# Substitutions in a nanobody modelled against a Bacteroidota hemoglobin

The starting design was a 120-residue nanobody (VHH) that lay against a largely helical surface of a hemoglobin from Bacteroidota. All structures and effects on binding described here were computed by structure prediction, and none was measured in a laboratory.

Target sequence, possibly a single domain of the protein: MEEIMKVLNYQPADVLDRYIDHPVSGMNQFFVDHPLHKSRAKLWELFQGWMHLASEPPDGEEMKDMLFFYNRLIEMMNLCYVLTQKNKKV

Starting nanobody: EVQLLESGGGEVQPGGSLRLSCAASGFTVSDYVMSWYRQAPGKQREWVSVIFTDGNTRYAESVKGRFTISRDNAKNTLYLQMSSLRAEDTAVYYCARLSLDELGIASYSWGQGTLVTVKP

Here is the predicted structure of the unmutated complex.
Amino acid sequence: MEEIMKVLNYQPADVLDRYIDHPVSGMNQFFVDHPLHKSRAKLWELFQGWMHLASEPPDGEEMKDMLFFYNRLIEMMNLCYVLTQKNKKV
Amino acid sequence: EVQLLESGGGEVQPGGSLRLSCAASGFTVSDYVMSWYRQAPGKQREWVSVIFTDGNTRYAESVKGRFTISRDNAKNTLYLQMSSLRAEDTAVYYCARLSLDELGIASYSWGQGTLVTVKP
């Protein structure tokens, strides 16, 4: 089993196996299917959807933690996009 | 320039009521997700309540049934109606606007805060 699969604690599956040796290609395919600005908007919609839950939020600390996590996902998505653009340059 | 000015804090007995106001300028309150936060002495700032652009509201469990967030769009003002106040509600209360930058990063604009003290 490849060292990357050990790090992922992963058993082989068809989707990840397609991109495990070409991870930037998988990232690029994601942005072909979900352009960066639309992906950001969808993540914002999901975060707002969580805030709109029919039940009450658990507590104020969980709201702060979830906003922090949302921002970290946005930052990771932006960096992934930059990485795909560097591979497209000469 | 975005400004948030809280008022209405003060001292109150247990079981009492207060209404906090947050006058906003530089933006339209109904266009943003607006929140109240509070910070007790020696504690981290914690979320209290939110009102979304569509007018739906949510509350932290510790204040549900006692606090009501609202807004008056004509006055461009956010409110927090507090009732059945307890000693643990003693804190500086902050009004906050949640906005996105051009990279999709969410952040708050904060007011200066208004102190609520619930006397034993």

Numbering is sequential along each chain and follows no antibody scheme. The nanobody's CDR3 covered target Trp44, Leu67, Tyr70 and Ile74, and its backbone formed hydrogen bonds with target Arg40, Tyr70, Asn71 and Asn78. CDR2 gathered around target Met51 and His52, while framework residues Trp47 and Lys64 met the adjoining target loop. Each variant was made from, and compared with, the best design at that point, called the parent.

## D54E and A106N

Binder Asp54 grazed target His52, while binder Ala106 rested on target Tyr70 and hydrogen-bonded through its backbone to Asn71. With D54E and A106N, predicted binding was far weaker. No reliable pose emerged. Asparagine may have been too large for the alanine's site, but the substitutions were not separated.

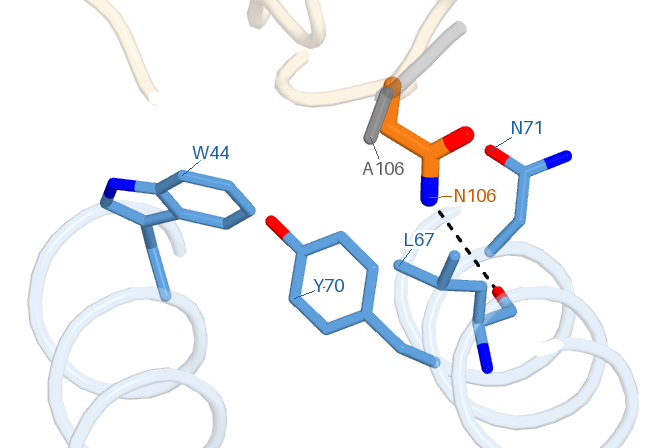
A106N beside target Trp44, Leu67, Tyr70 and Asn71, with the old side chain gray, the new one orange and target residues blue. In every panel, a dashed line is a polar contact in that particular model; only those that persist from model to model count as bonds in the text.

## L98N and A106P

L98N replaced a leucine lying against target Trp44 and Leu67, and A106P replaced the alanine beside target Tyr70. The modelled interface deteriorated sharply, leaving the nanobody's placement uncertain. Either change could have been responsible: asparagine puts a polar group on a hydrophobic patch, and proline removes a backbone hydrogen-bond donor.

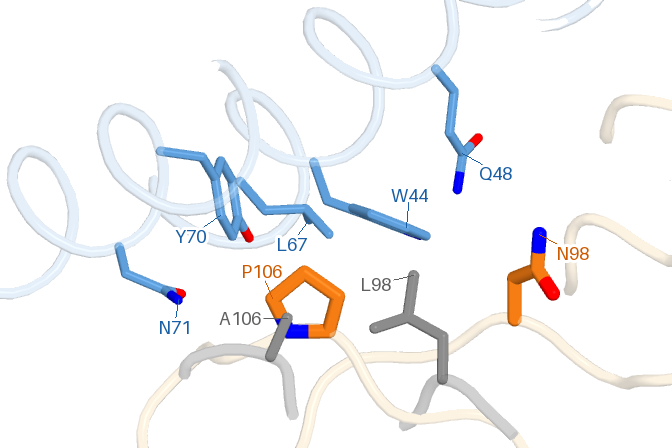
A106P and L98N with target Trp44, Gln48, Leu67, Tyr70 and Asn71.

## L100Y and L103I

Binder Leu100 touched target Trp44 and Tyr70, and the backbone of binder Leu103 bonded to target Arg40 and Asn78. L100Y with L103I left predicted binding about the same, and neither was kept. The tyrosine retained only the Trp44 contact. The isoleucine preserved the hydrogen bonds, as might be expected of interactions made by the main chain.

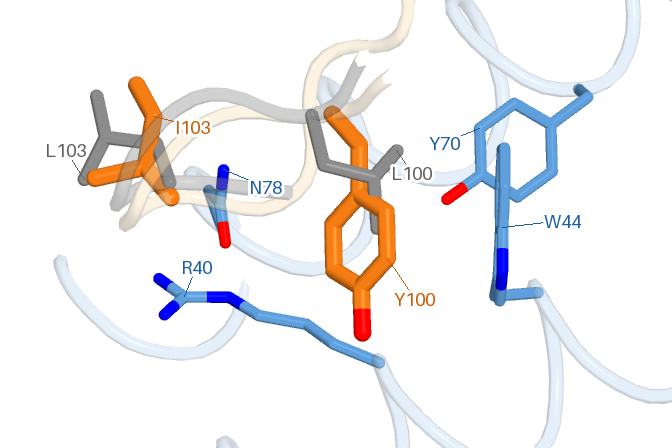
L103I and L100Y with target Arg40, Trp44, Tyr70 and Asn78.

## T53S

T53S removed a methyl group from a CDR2 threonine that had no consistent target contact. Predicted binding was essentially unchanged, so the parent stood. Serine made no steady contact either, and binder Trp47 lost its contact with target Pro57 at no evident cost.

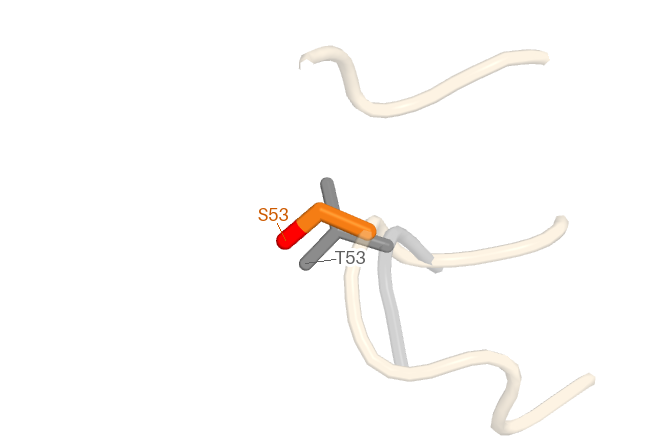
T53S, with no target residue near enough to be drawn.

## I105L

I105L exchanged the isoleucine lying on target Ile74 and Glu75 for its isomer. The modelled interface neither improved nor deteriorated, and isoleucine was retained. Leucine leaned on target Asn71 and Ile74, apparently an even trade.

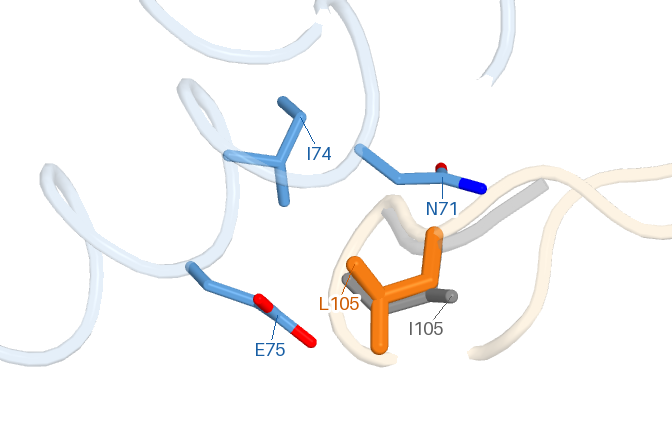
I105L with target Asn71, Ile74 and Glu75.

## A106R and Y108I

This variant combined A106R, beside target Tyr70 and Asn71, with Y108I, where the tyrosine had touched target Leu67. Predicted binding became much weaker, and no dependable pose remained. Crowding by the long, charged arginine was a plausible cause, although loss of the aromatic ring could also have mattered.

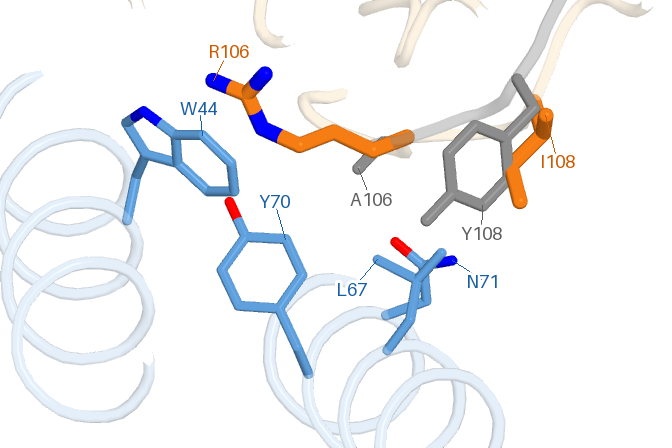
A106R and Y108I with target Trp44, Leu67, Tyr70 and Asn71.

## T53S and S99G

T53S was next paired with S99G in CDR3, where the serine likewise had no steady target contact. Predicted binding was stronger, and this variant became the parent. Neither new residue engaged the target, and binder Trp47 lost contact with target Gly60 and Met63, so the contacts did not explain the gain. Because T53S alone had been neutral, Gly99 was implicated, alone or with Ser53, perhaps by letting CDR3 adopt a more favorable backbone shape.

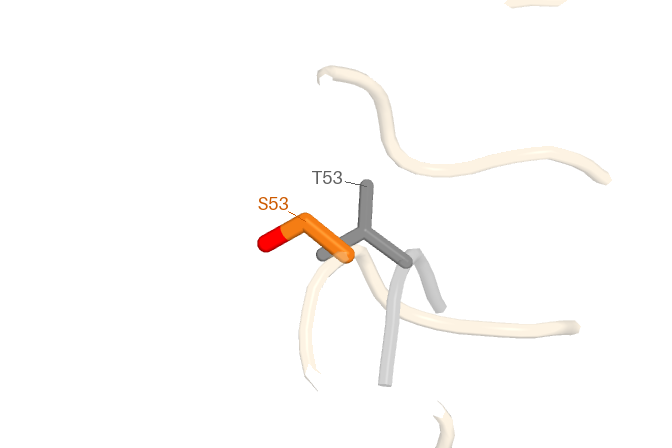
The T53S site, with no target residue within drawing distance.

## I105Y

In this parent, Ile105 lay across target Asn71, Ile74 and Glu75. I105Y made no appreciable difference to predicted binding and was not carried forward. Tyrosine touched the same residues, suggesting an open site with room for a ring but no preference for one.

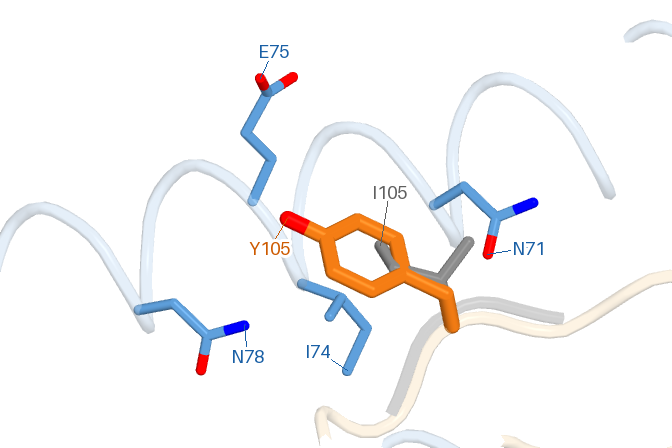
I105Y with target Asn71, Ile74, Glu75 and Asn78.

## L98K

L98K put lysine in place of the leucine that now contacted target Trp44, Met51 and Leu67. The modelled interface deteriorated severely, and the nanobody could not be placed with confidence. This single substitution showed that the position was sensitive, probably because a charge is costly to bury among nonpolar side chains.

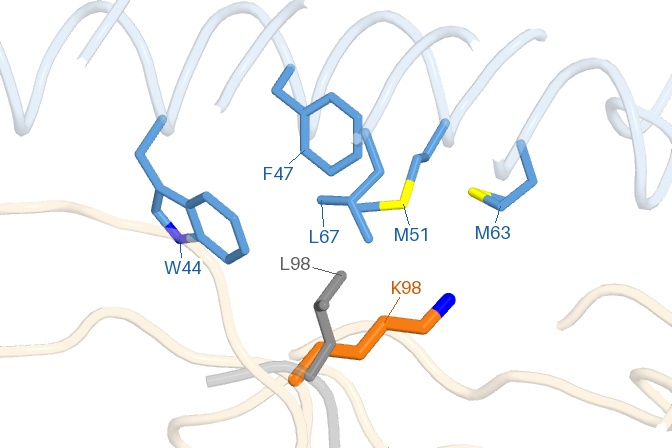
L98K with target Trp44, Phe47, Met51, Met63 and Leu67.

## R58K and L98F

Binder Arg58 lay against target His52 and hydrogen-bonded to the target backbone at Met51, His52 and Ala54. R58K was combined with L98F, on the patch around target Trp44. Much weaker predicted binding followed, with no trustworthy pose. Lysine cannot reproduce arginine's spread of hydrogen-bond donors, and phenylalanine may have overfilled the leucine's space, but their effects could not be told apart.

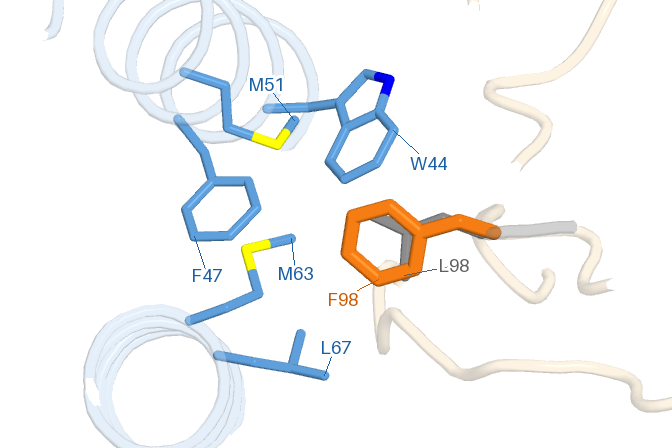
L98F with target Trp44, Phe47, Met51, Met63 and Leu67.

## D54T and E102Y

D54T and E102Y replaced two acidic residues, the first brushing target His52 and the second bonding through its backbone to target Arg40. The modelled interface improved, and both substitutions passed into the parent. Binder Thr54 had no steady contact and Tyr102 only skimmed target Arg40. Elsewhere, binder Val33 gained contact with target Trp44 and Gln48, and the backbone of binder Trp47 bonded to target Asp59, while binder Arg58 lost its bond to target His52. A subtle reseating or the reduced negative charge may have helped, though neither substitution could be credited alone.

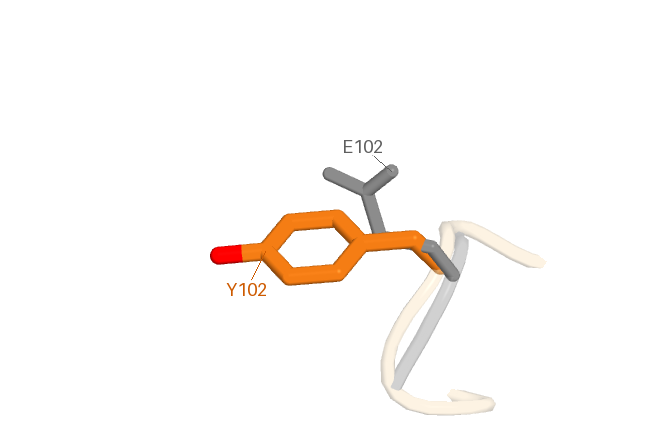
E102Y, with no target residue close enough to appear.

## F52S and L98W

Binder Phe52 covered target Met51 and His52, and binder Leu98 sat among target Trp44, Met51 and Leu67. F52S with L98W made predicted binding far weaker and yielded no reliable pose. Serine may have left the target surface uncovered, tryptophan may have been too bulky, or both.

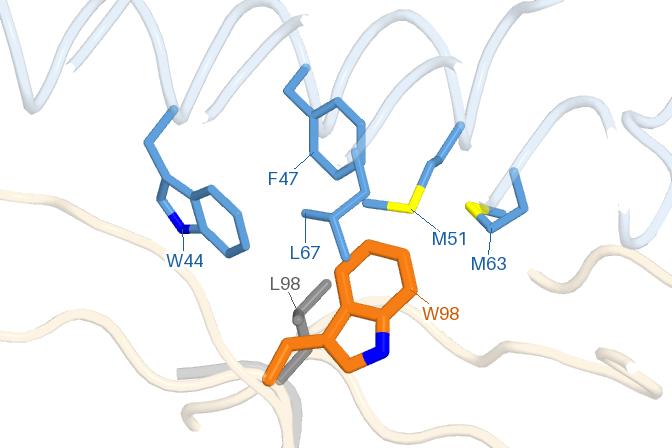
L98W with target Trp44, Phe47, Met51, Met63 and Leu67.

## L103N and A106S

L103N and A106S placed polar side chains at positions whose backbones bonded to target Asn78 and Asn71, respectively, the alanine also touching target Tyr70. The modelled interface deteriorated greatly. With no credible pose to inspect, the cause remained open: a hydroxyl may have suited the packing against target Tyr70 poorly, or asparagine may have altered the loop's shape.

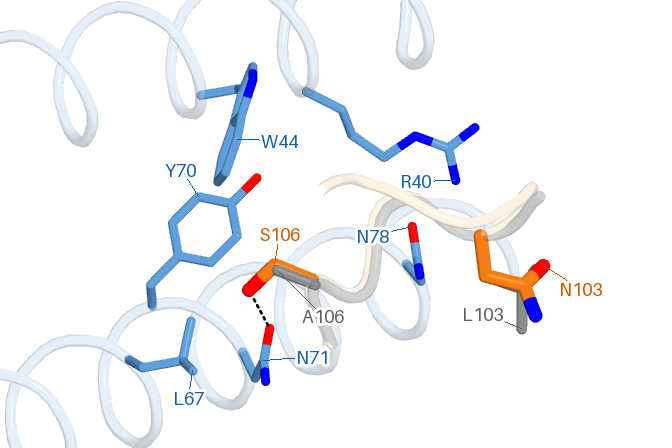
A106S and L103N with target Arg40, Trp44, Leu67, Tyr70, Asn71 and Asn78.

## F52L and R58I

F52L replaced the ring on target Met51 and His52, and R58I replaced the arginine now bonded to the target backbone at Met51, Ala54 and Glu56. Predicted binding was weaker. Binder Leu52 met target Gln48 instead, while binder Ile58 lay on target Met51 and His52 without the hydrogen bonds, which its side chain cannot form. Binder Leu100 gained contact with target Tyr70, but binder Trp47 lost its bond to target Asp59 and binder Leu98 lost target Met51, suggesting a wider shift.

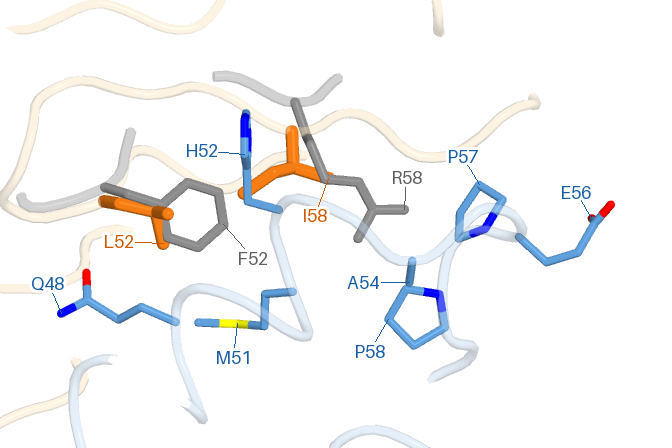
R58I and F52L with target Gln48, Met51, His52, Ala54, Glu56, Pro57 and Pro58.

## F52L and N56S

Here F52L was paired with N56S, altering two CDR2 residues that both rested against target His52. The result was far weaker predicted binding. Leucine kept the phenylalanine's partners, but serine scarcely reached the histidine. Binder Trp47 parted from target Asp59, and binder Arg58 exchanged its bond to target Glu56 for one to His52. The smaller side chains may have loosened the hold on the target loop, although the contacts only partly explained so large a loss.

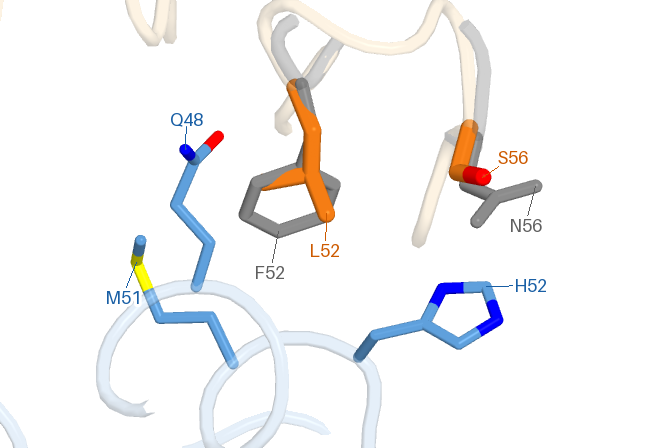
F52L and N56S with target Gln48, Met51 and His52.

## L100P

L100P introduced proline where a CDR3 leucine touched target Trp44. Predicted binding was stronger, and the substitution was kept. Proline touched the same tryptophan, so the gain may have come from restricting the loop to a suitable shape.

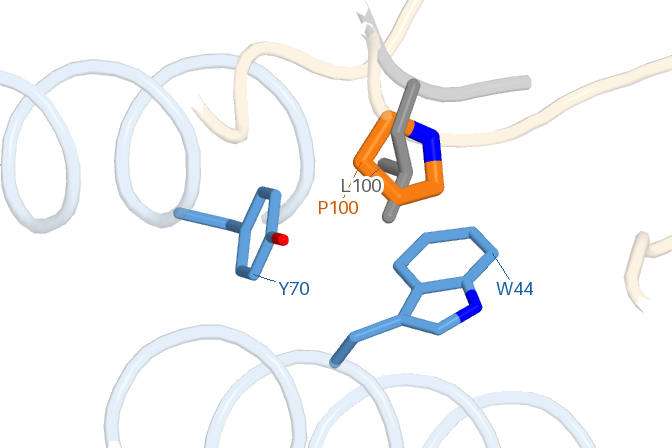
L100P with target Trp44 and Tyr70.

## The design carrying T53S, D54T, S99G, L100P and E102Y

This variant was the best overall. Its predicted binding was far stronger than that of the starting design, and its interface was modelled with moderate confidence. In this model, binder Ser53 hydrogen-bonded to target Gln48, and the backbone of binder Tyr102 bonded to target Arg40.

Final nanobody: EVQLLESGGGEVQPGGSLRLSCAASGFTVSDYVMSWYRQAPGKQREWVSVIFSTGNTRYAESVKGRFTISRDNAKNTLYLQMSSLRAEDTAVYYCARLGPDYLGIASYSWGQGTLVTVKP

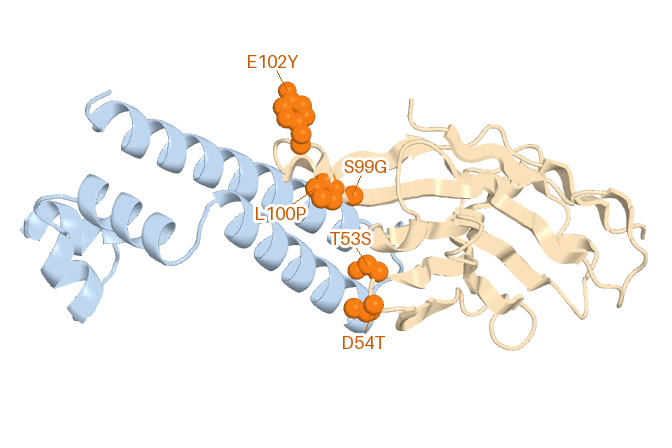
The whole final complex, with the target pale blue, the binder pale orange and side chains that differ from the start as orange spheres.

The predictions favored a binder with a medium-sized aliphatic residue, Leu98, against target Trp44, Met51 and Leu67, and a small one, Ala106, against target Tyr70. In CDR2 they favored aromatic Phe52 and polar Asn56 around target His52, with binder Arg58 donating hydrogen bonds to the target backbone. Binder residues 102 to 104 bonded through their main chain, and position 105 accepted aliphatic or aromatic side chains. Gains came around this core, with glycine and proline at binder positions 99 and 100 and uncharged residues at 54 and 102 together.

The clearest thing to avoid was lysine at binder position 98. The predictions also disfavored every variant with a polar or aromatic residue there, anything larger than alanine at 106, or a replacement for Phe52 or Arg58, although that evidence came from paired substitutions.